Designing a minibinder against a VOC family protein

A phenylalanine on one of the target's helices stood out at this site, among several methionines and a long loop. The target was a VOC family protein from Bacteroidota, and the binder was a 93-residue minibinder. All structures and binding effects described here were predicted by computation, and none was measured.

Target sequence: MKVLNPYLNFNGNTEEVFNFYKSVFGGEFSTLMRFKDVPADVPMDGCVDTEGNKPAENEGEKIMHIALPIGNNILMASDVPSHMEQVKGGTNTSLSISVESKKEADSIFAALSEGGTVIMPIDNMFWGDYFGMLTDKFGIQWMVNFNAQQQ

Starting binder: GKFIKLSEETKKFFKEYFRRARENLPEEYQPLIDEVLELIEEGLLDLYEVMFIYNGFKMVEESLKEGGSISPEAEAAYNNAHKLVMKALKRRQ

The two are predicted to dock like this:
């Protein structure tokens, strides 16, 4: 096995979501492709649905693929085109991040939880870790952990 | 509508790309490209599906050219392309 990377899907707001993650985690997008970028010279004029309608004008601005390197992994996503079946969030998946200090944990936890919901306030746990859980304002669940014994 | 059909001009564009990609990519990619070409001809791929598939193969090409191996980003895009082909094959039935 080489790597495990998370891949998310959103219903048209991926750019807003990833700008938020960039503000929290820092760094730069390693890839950002819009639908309009891929077919720059593709003839599109005759492409219509069964009712004769062309794609909505704003579809071209949506994200075909975006990638933000975070630590040793890459967080990736795409927008679902508006005419396709839209995605729904669940409660059974979380992204777990391990940080290098309590100060970093507090900073990331506060930033991610802005506009979201704290599930478990970040605090010292009886097993020795500094740990918290939250759902961010875009519906993604996070765990933030610092384990001083590993460092 | 929930399916955007390709015009004949758009089909020609993507078929030309995929025929070229078939010649330039390692042999292991050829079976999936052959399926894509058939699905385009049969009108079984939505416009945005073929755009995702196109991007997946473009990212594989660029990744192999730059580093000699497929990057995690290109692999993810390619896997999404494979999923979309499988979805389109179900429409044939």

That phenylalanine, the target's Phe35, met Tyr48, Met51 and Phe52 from the binder's third helix. The binder's opening loop and first helix followed the target's loop around Pro43 and Cys47, while its fourth helix lay against the target's strands. Each mutant of the binder was compared with the reference, meaning the best design up to that point.

The first mutant combined F13I and F52N, and the predicted loss was large. In the reference, the binder's Phe13 rested on the target's Asp41, Val42 and Pro43, and its Phe52 on the target's Phe35, Met64, Ser78 and Pro81. The mutant could not be placed reliably. Removing two rings probably cost nonpolar packing, though their shares could not be separated.

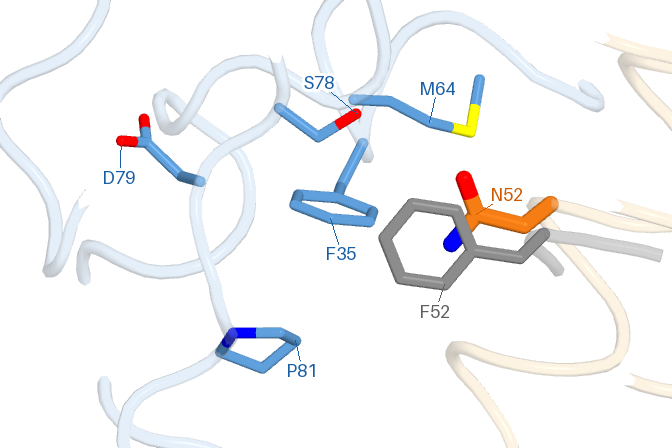
F52N is shown with the old side chain in gray, the new one in orange, and the target's Phe35, Met64, Ser78 and Pro81 in blue. The close-ups each come from a single predicted structure, whose polar contacts are dashed; the text follows the consensus of the predictions, so the two can differ.

With K5L and Y48L, predicted affinity decreased sharply. Binder position 5 kept its backbone hydrogen bond to the target's Val48. Leucine at binder position 48 still reached the target's Phe35, Pro81 and His83 but lost Pro55, suggesting that it covered this surface less fully than tyrosine.

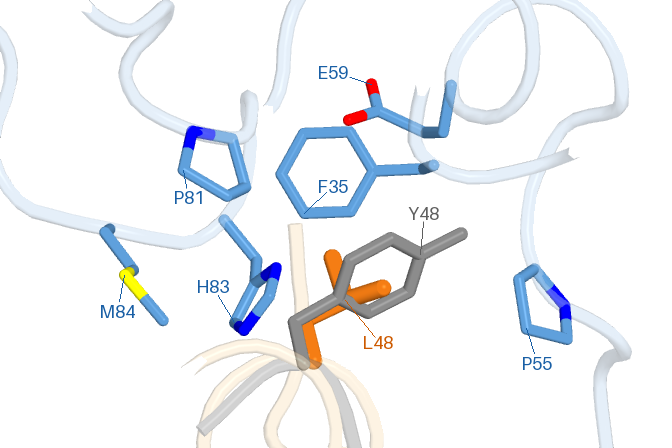
Y48L is shown among the target's Phe35, Pro55, Pro81 and His83.

M51D, on its own, was predicted to weaken binding greatly. The binder's methionine had touched the target's Phe35, Pro39 and Met64, and with aspartate no dependable arrangement of the complex emerged. A short, charged side chain probably paid heavily for shedding water among such nonpolar neighbors.

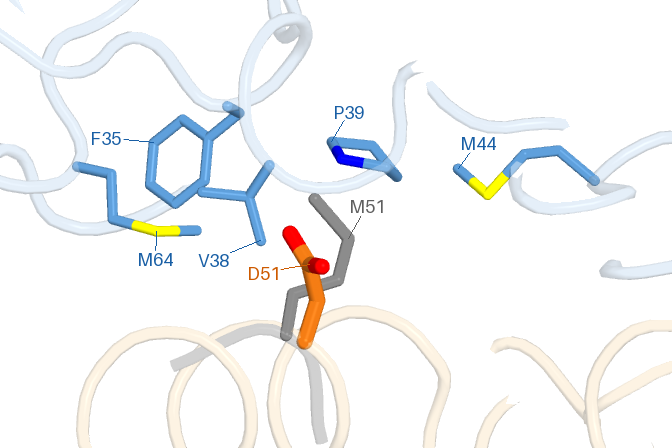
M51D is laid onto the earlier design's pose beside the target's Phe35, Pro39 and Met64.

Pairing T10N with N55I gave a predicted loss. The binder's Thr10 had hydrogen-bonded to the backbone of the target's Pro43 and leaned on its Cys47, whereas asparagine only grazed that loop. The binder's new Ile55 kept the target's Met64 and added Met33. Any benefit there may have been outweighed at the loop, where the backbone bond to the target's Val48 also disappeared.

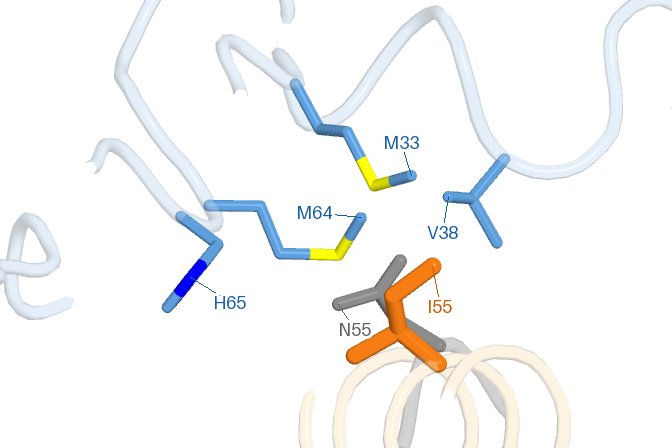
N55I is shown near the target's Met33, Val38, Met64 and His65.

L6A and E9D together left predicted affinity about the same. Binder position 6 hardly reached the target's Cys47 with either side chain, and aspartate at binder position 9 lay against the target's Pro43 as glutamate had. Neither substitution was carried forward.

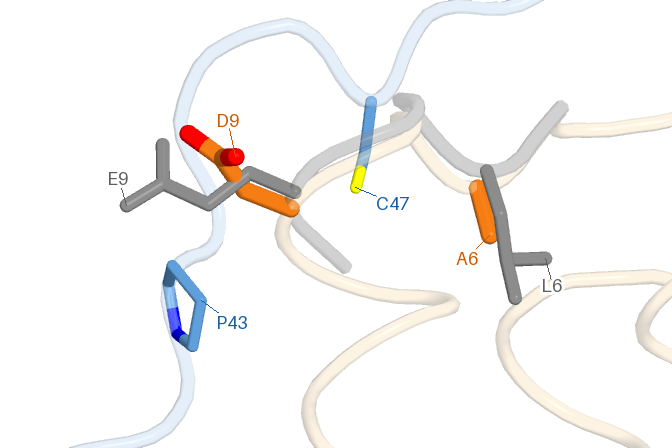
E9D and L6A are shown with the target's Pro43 and Cys47.

When E9S was combined with E73R, the modelled interface deteriorated badly. The binder's Glu9 had touched the target's Pro43, while its Glu73 had hydrogen-bonded to the target's Ser30 and contacted Ala67 and Ile74. The mutant had no trustworthy placement. Reversing the charge and adding length at position 73 was a plausible cause, but it was not tested alone.

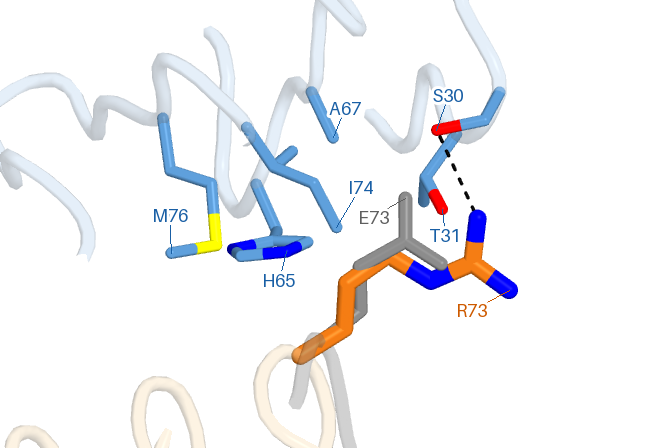
E73R is shown beside the target's Ser30, Ala67 and Ile74.

E49R with E73M brought a large predicted loss. The binder's new Arg49 made fuller contact with the target's Met84. Methionine at binder position 73 touched the target's Ala67 and Met76 but gave up the hydrogen bond to Ser30. Both replacements of Glu73 thus hinted that its carboxylate mattered, although each came with another substitution.

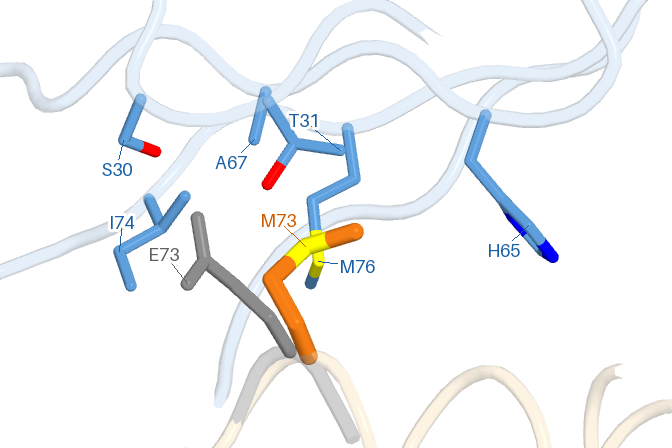
E73M is shown with the target's Ser30, Ala67, Ile74 and Met76.

F13Y with N80Q brought a predicted gain. Tyrosine at binder position 13 kept a ring against the target's Val42 and Pro43, reached Pro39 and formed a hydrogen bond to Asp41, whose carboxylate is a natural partner for a hydroxyl. At binder position 80, the longer glutamine reached the target's Tyr7, where asparagine had made no lasting contact. Either could have helped, and both were carried into the new reference.

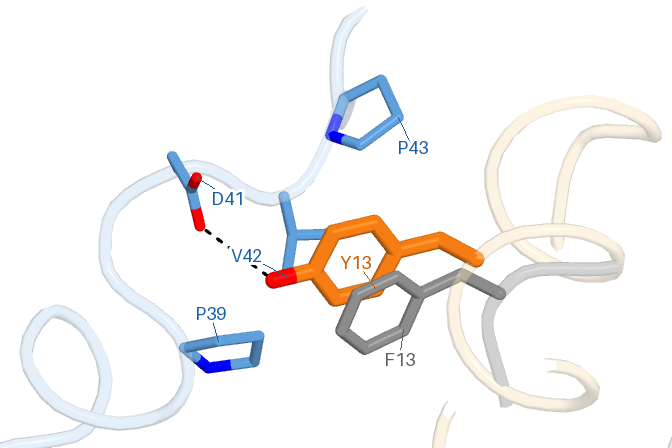
F13Y is shown against the target's Pro39, Asp41, Val42 and Pro43.

After the single substitution I4S, predicted affinity decreased steeply. In the binder's opening loop, Ile4 had nestled among the target's Cys47, Val48, Pro55 and His83. Serine held on to none of them, and the backbone bond from the binder's Lys2 to the target's His83 went too. The branched, nonpolar side chain apparently anchored this end of the binder.

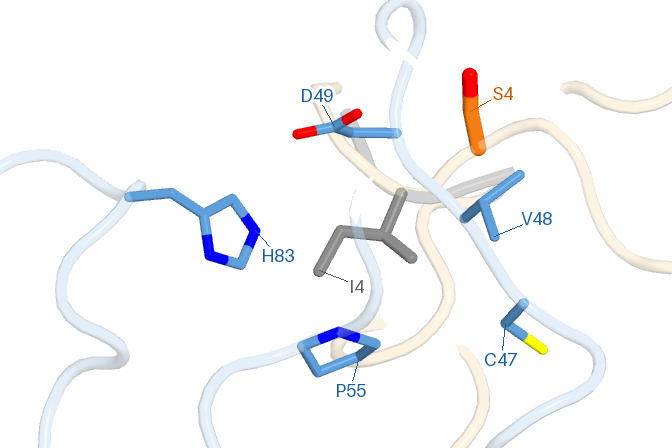
I4S is shown among the target's Cys47, Val48, Pro55 and His83.

A76G, in the fourth helix, made no appreciable difference to predicted binding. The binder's alanine had rested on the target's Tyr7 and Met76, which glycine merely brushed. The binder's neighboring Ala77 picked up the target's His65, perhaps making up for the missing methyl group. The reference kept its alanine.

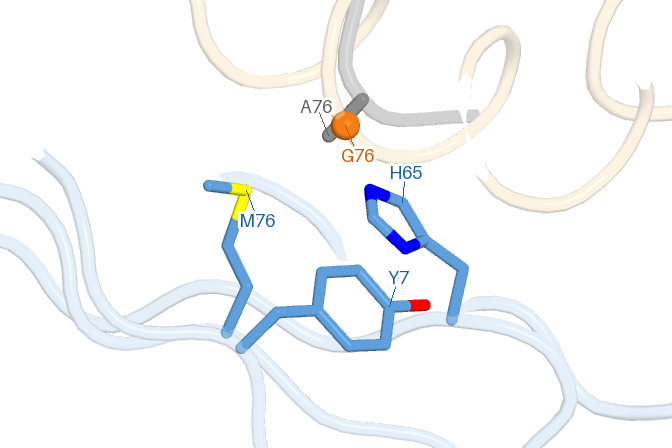
A76G is shown near the target's Tyr7, His65 and Met76.

L47Q, at the start of the third helix, was predicted to weaken binding substantially. Both leucine and glutamine contacted the target's Met44 and Cys47, so the partners alone did not explain the result. The likelier reason was chemical: a polar amide suits these sulfur-containing, largely nonpolar side chains less well than a hydrocarbon does.

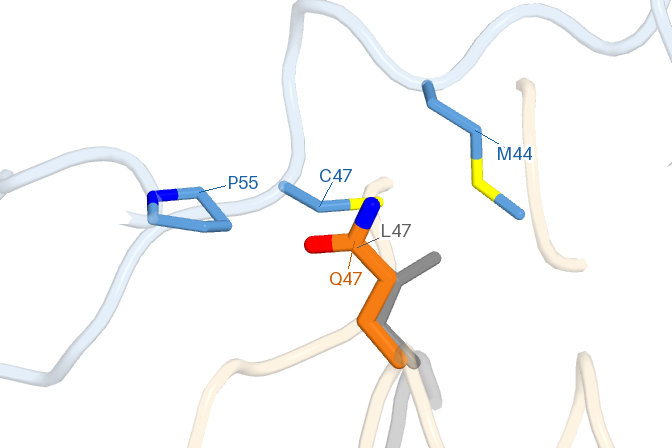
L47Q is shown beside the target's Met44, Cys47 and Pro55.

With F52L, the modelled interface deteriorated. Leucine preserved contact with the target's Phe35 and Met64 but fell short of Ser78 and Pro81. Because this substitution stood alone, it suggested that being nonpolar was not enough at binder position 52, and that the ring's reach counted as well.

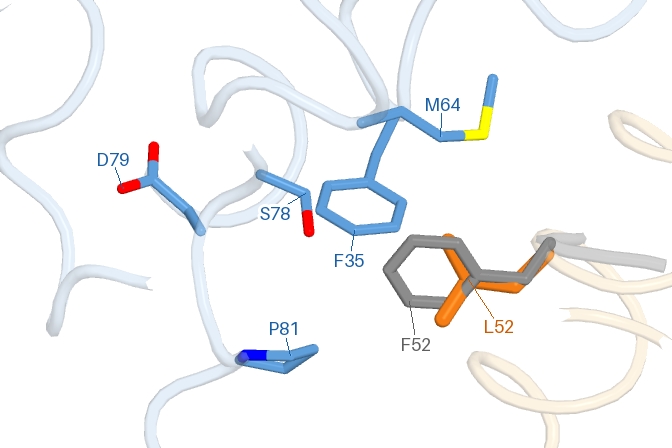
F52L is shown with the target's Phe35, Met64, Ser78 and Pro81.

The mutant carrying F3I and Y13Q showed a predicted loss. Binder position 3 only skimmed the target before and after. Glutamine at binder position 13 stayed against the target's Val42 and Pro43 but lost Pro39 and the hydrogen bond to Asp41. That pointed toward the missing tyrosine, without excluding a contribution from F3I.

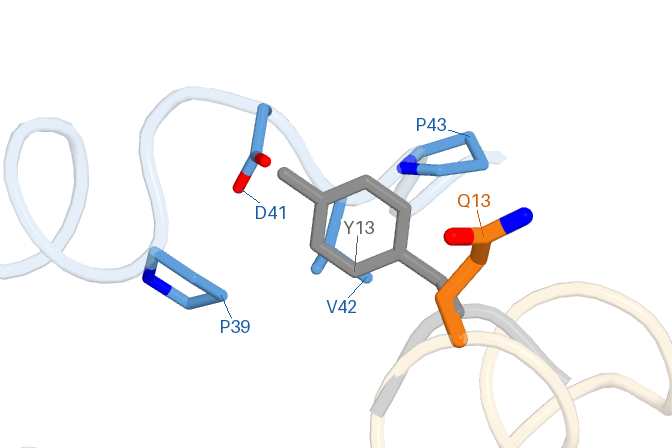
Y13Q is shown near the target's Pro39, Asp41, Val42 and Pro43.

For F3L together with M51Y, predicted affinity decreased. Binder position 3 again remained at the margin. In this reference the binder's Met51 lay against the target's Phe35, Val38 and Met44, and tyrosine met the same residues, so these contacts offered no explanation. The hydroxyl may have suited that nonpolar patch poorly, or F3L may have unsettled the opening loop, which lost its backbone bond to the target's His83.

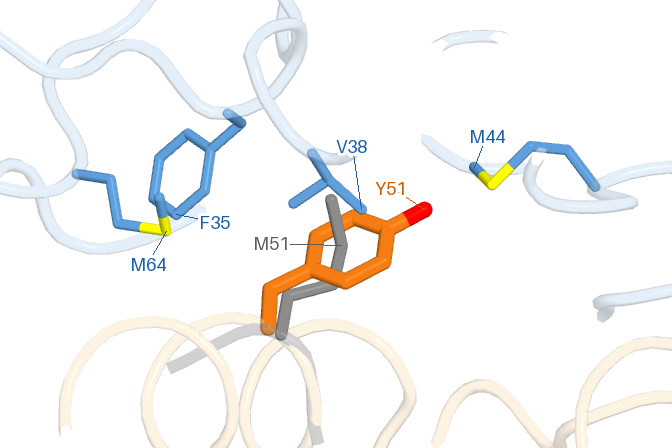
M51Y is shown among the target's Phe35, Val38, Met44 and Met64.

M51F, by itself, was predicted to strengthen binding. Phenylalanine kept the target's Val38 and Met44 and no longer contacted Phe35, so the gain did not come from new partners. A rigid, wholly nonpolar ring may simply have fitted better than flexible methionine. That reading agreed with the aspartate and tyrosine results, although tyrosine had not been tried alone. M51F joined the reference.

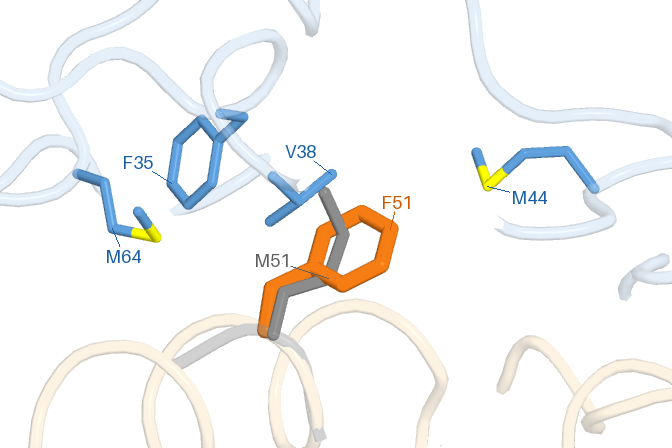
M51F is shown among the target's Phe35, Val38, Met44 and Met64.

Combining K2M and M59I produced a large predicted loss. The binder's Lys2 had formed salt bridges with the target's Asp49 and Glu51. Methionine kept the backbone bond to the target's His83 but had no charge to offer those acids. At binder position 59, isoleucine retained the target's His65 and lost Thr31. The missing charge pairs were a likely cost, though neither substitution was isolated.

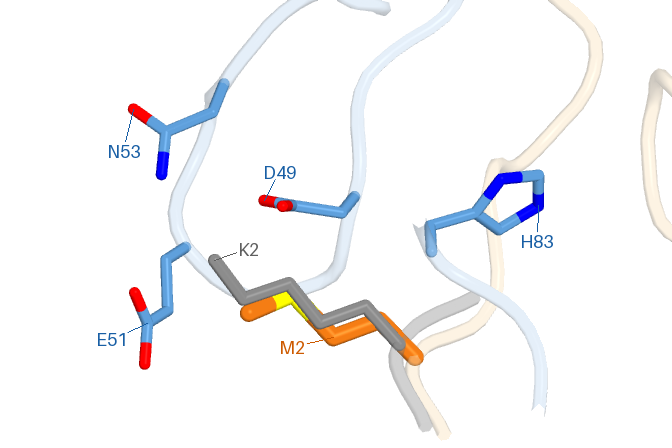
K2M is shown with the target's Asp49, Glu51, Asn53 and His83.

With S7K and Y54N, the modelled interface deteriorated. Lysine at binder position 7 kept the target's Gly46 and added Cys47. The binder's Tyr54, however, had covered the target's Val38 and Pro39, and asparagine made no persistent contact. Uncovering that nonpolar surface probably outweighed anything the lysine added.

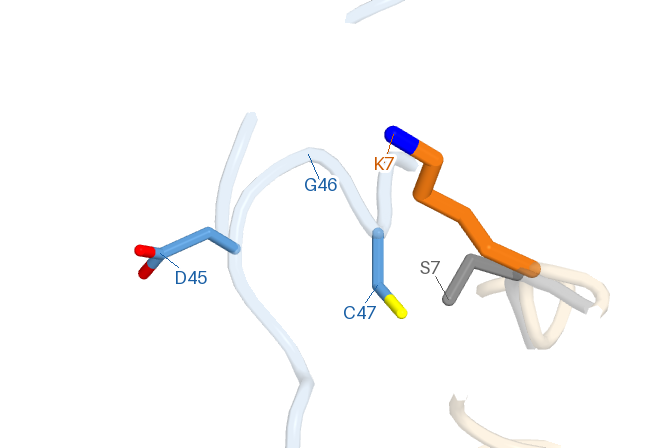
S7K is shown beside the target's Asp45, Gly46 and Cys47.

The best design overall therefore carried F13Y, M51F and N80Q. It showed a large predicted gain over the starting binder, and its interface was modelled with confidence.

Final binder: GKFIKLSEETKKYFKEYFRRARENLPEEYQPLIDEVLELIEEGLLDLYEVFFIYNGFKMVEESLKEGGSISPEAEAAYNQAHKLVMKALKRRQ

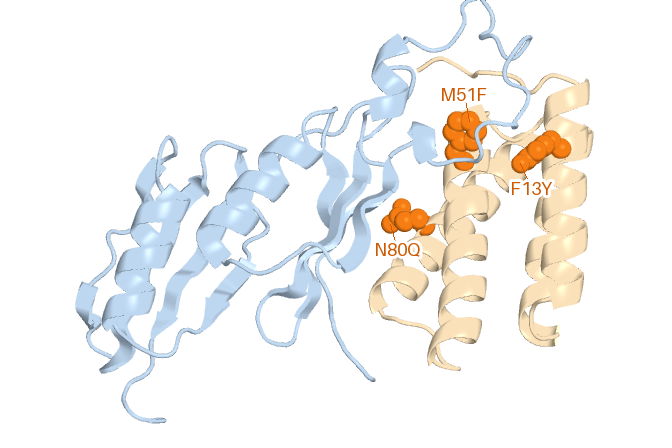
The whole final complex is shown with the target in pale blue, the binder in pale orange, and the side chains from F13Y, M51F and N80Q as orange spheres.

Taken together, the predictions favored a largely nonpolar face on the binder's third helix. That meant leucine at position 47 against the target's Met44 and Cys47, phenylalanine at 51 against its Val38 and Met44, and phenylalanine at 52 spanning its Phe35, Met64, Ser78 and Pro81. In the binder's opening loop they favored a branched, nonpolar anchor, isoleucine, at position 4. Single substitutions supported each of these choices.

The evidence from paired substitutions was less certain. It favored tyrosines at binder positions 48 and 54, and polar groups with specific partners: Lys2 for the target's Asp49 and Glu51, Thr10 for the backbone of the target's Pro43, Tyr13 for the target's Asp41, and Glu73 for the target's Ser30. The binder's Gln80 may also have helped by reaching the target's Tyr7. Binder positions 6, 9 and 76 tolerated alanine, aspartate and glycine respectively. The predictions argued against putting polar or charged side chains at binder positions 4, 47 and 51, shrinking the aromatic rings at the interface, or removing the polar groups that had partners on the target.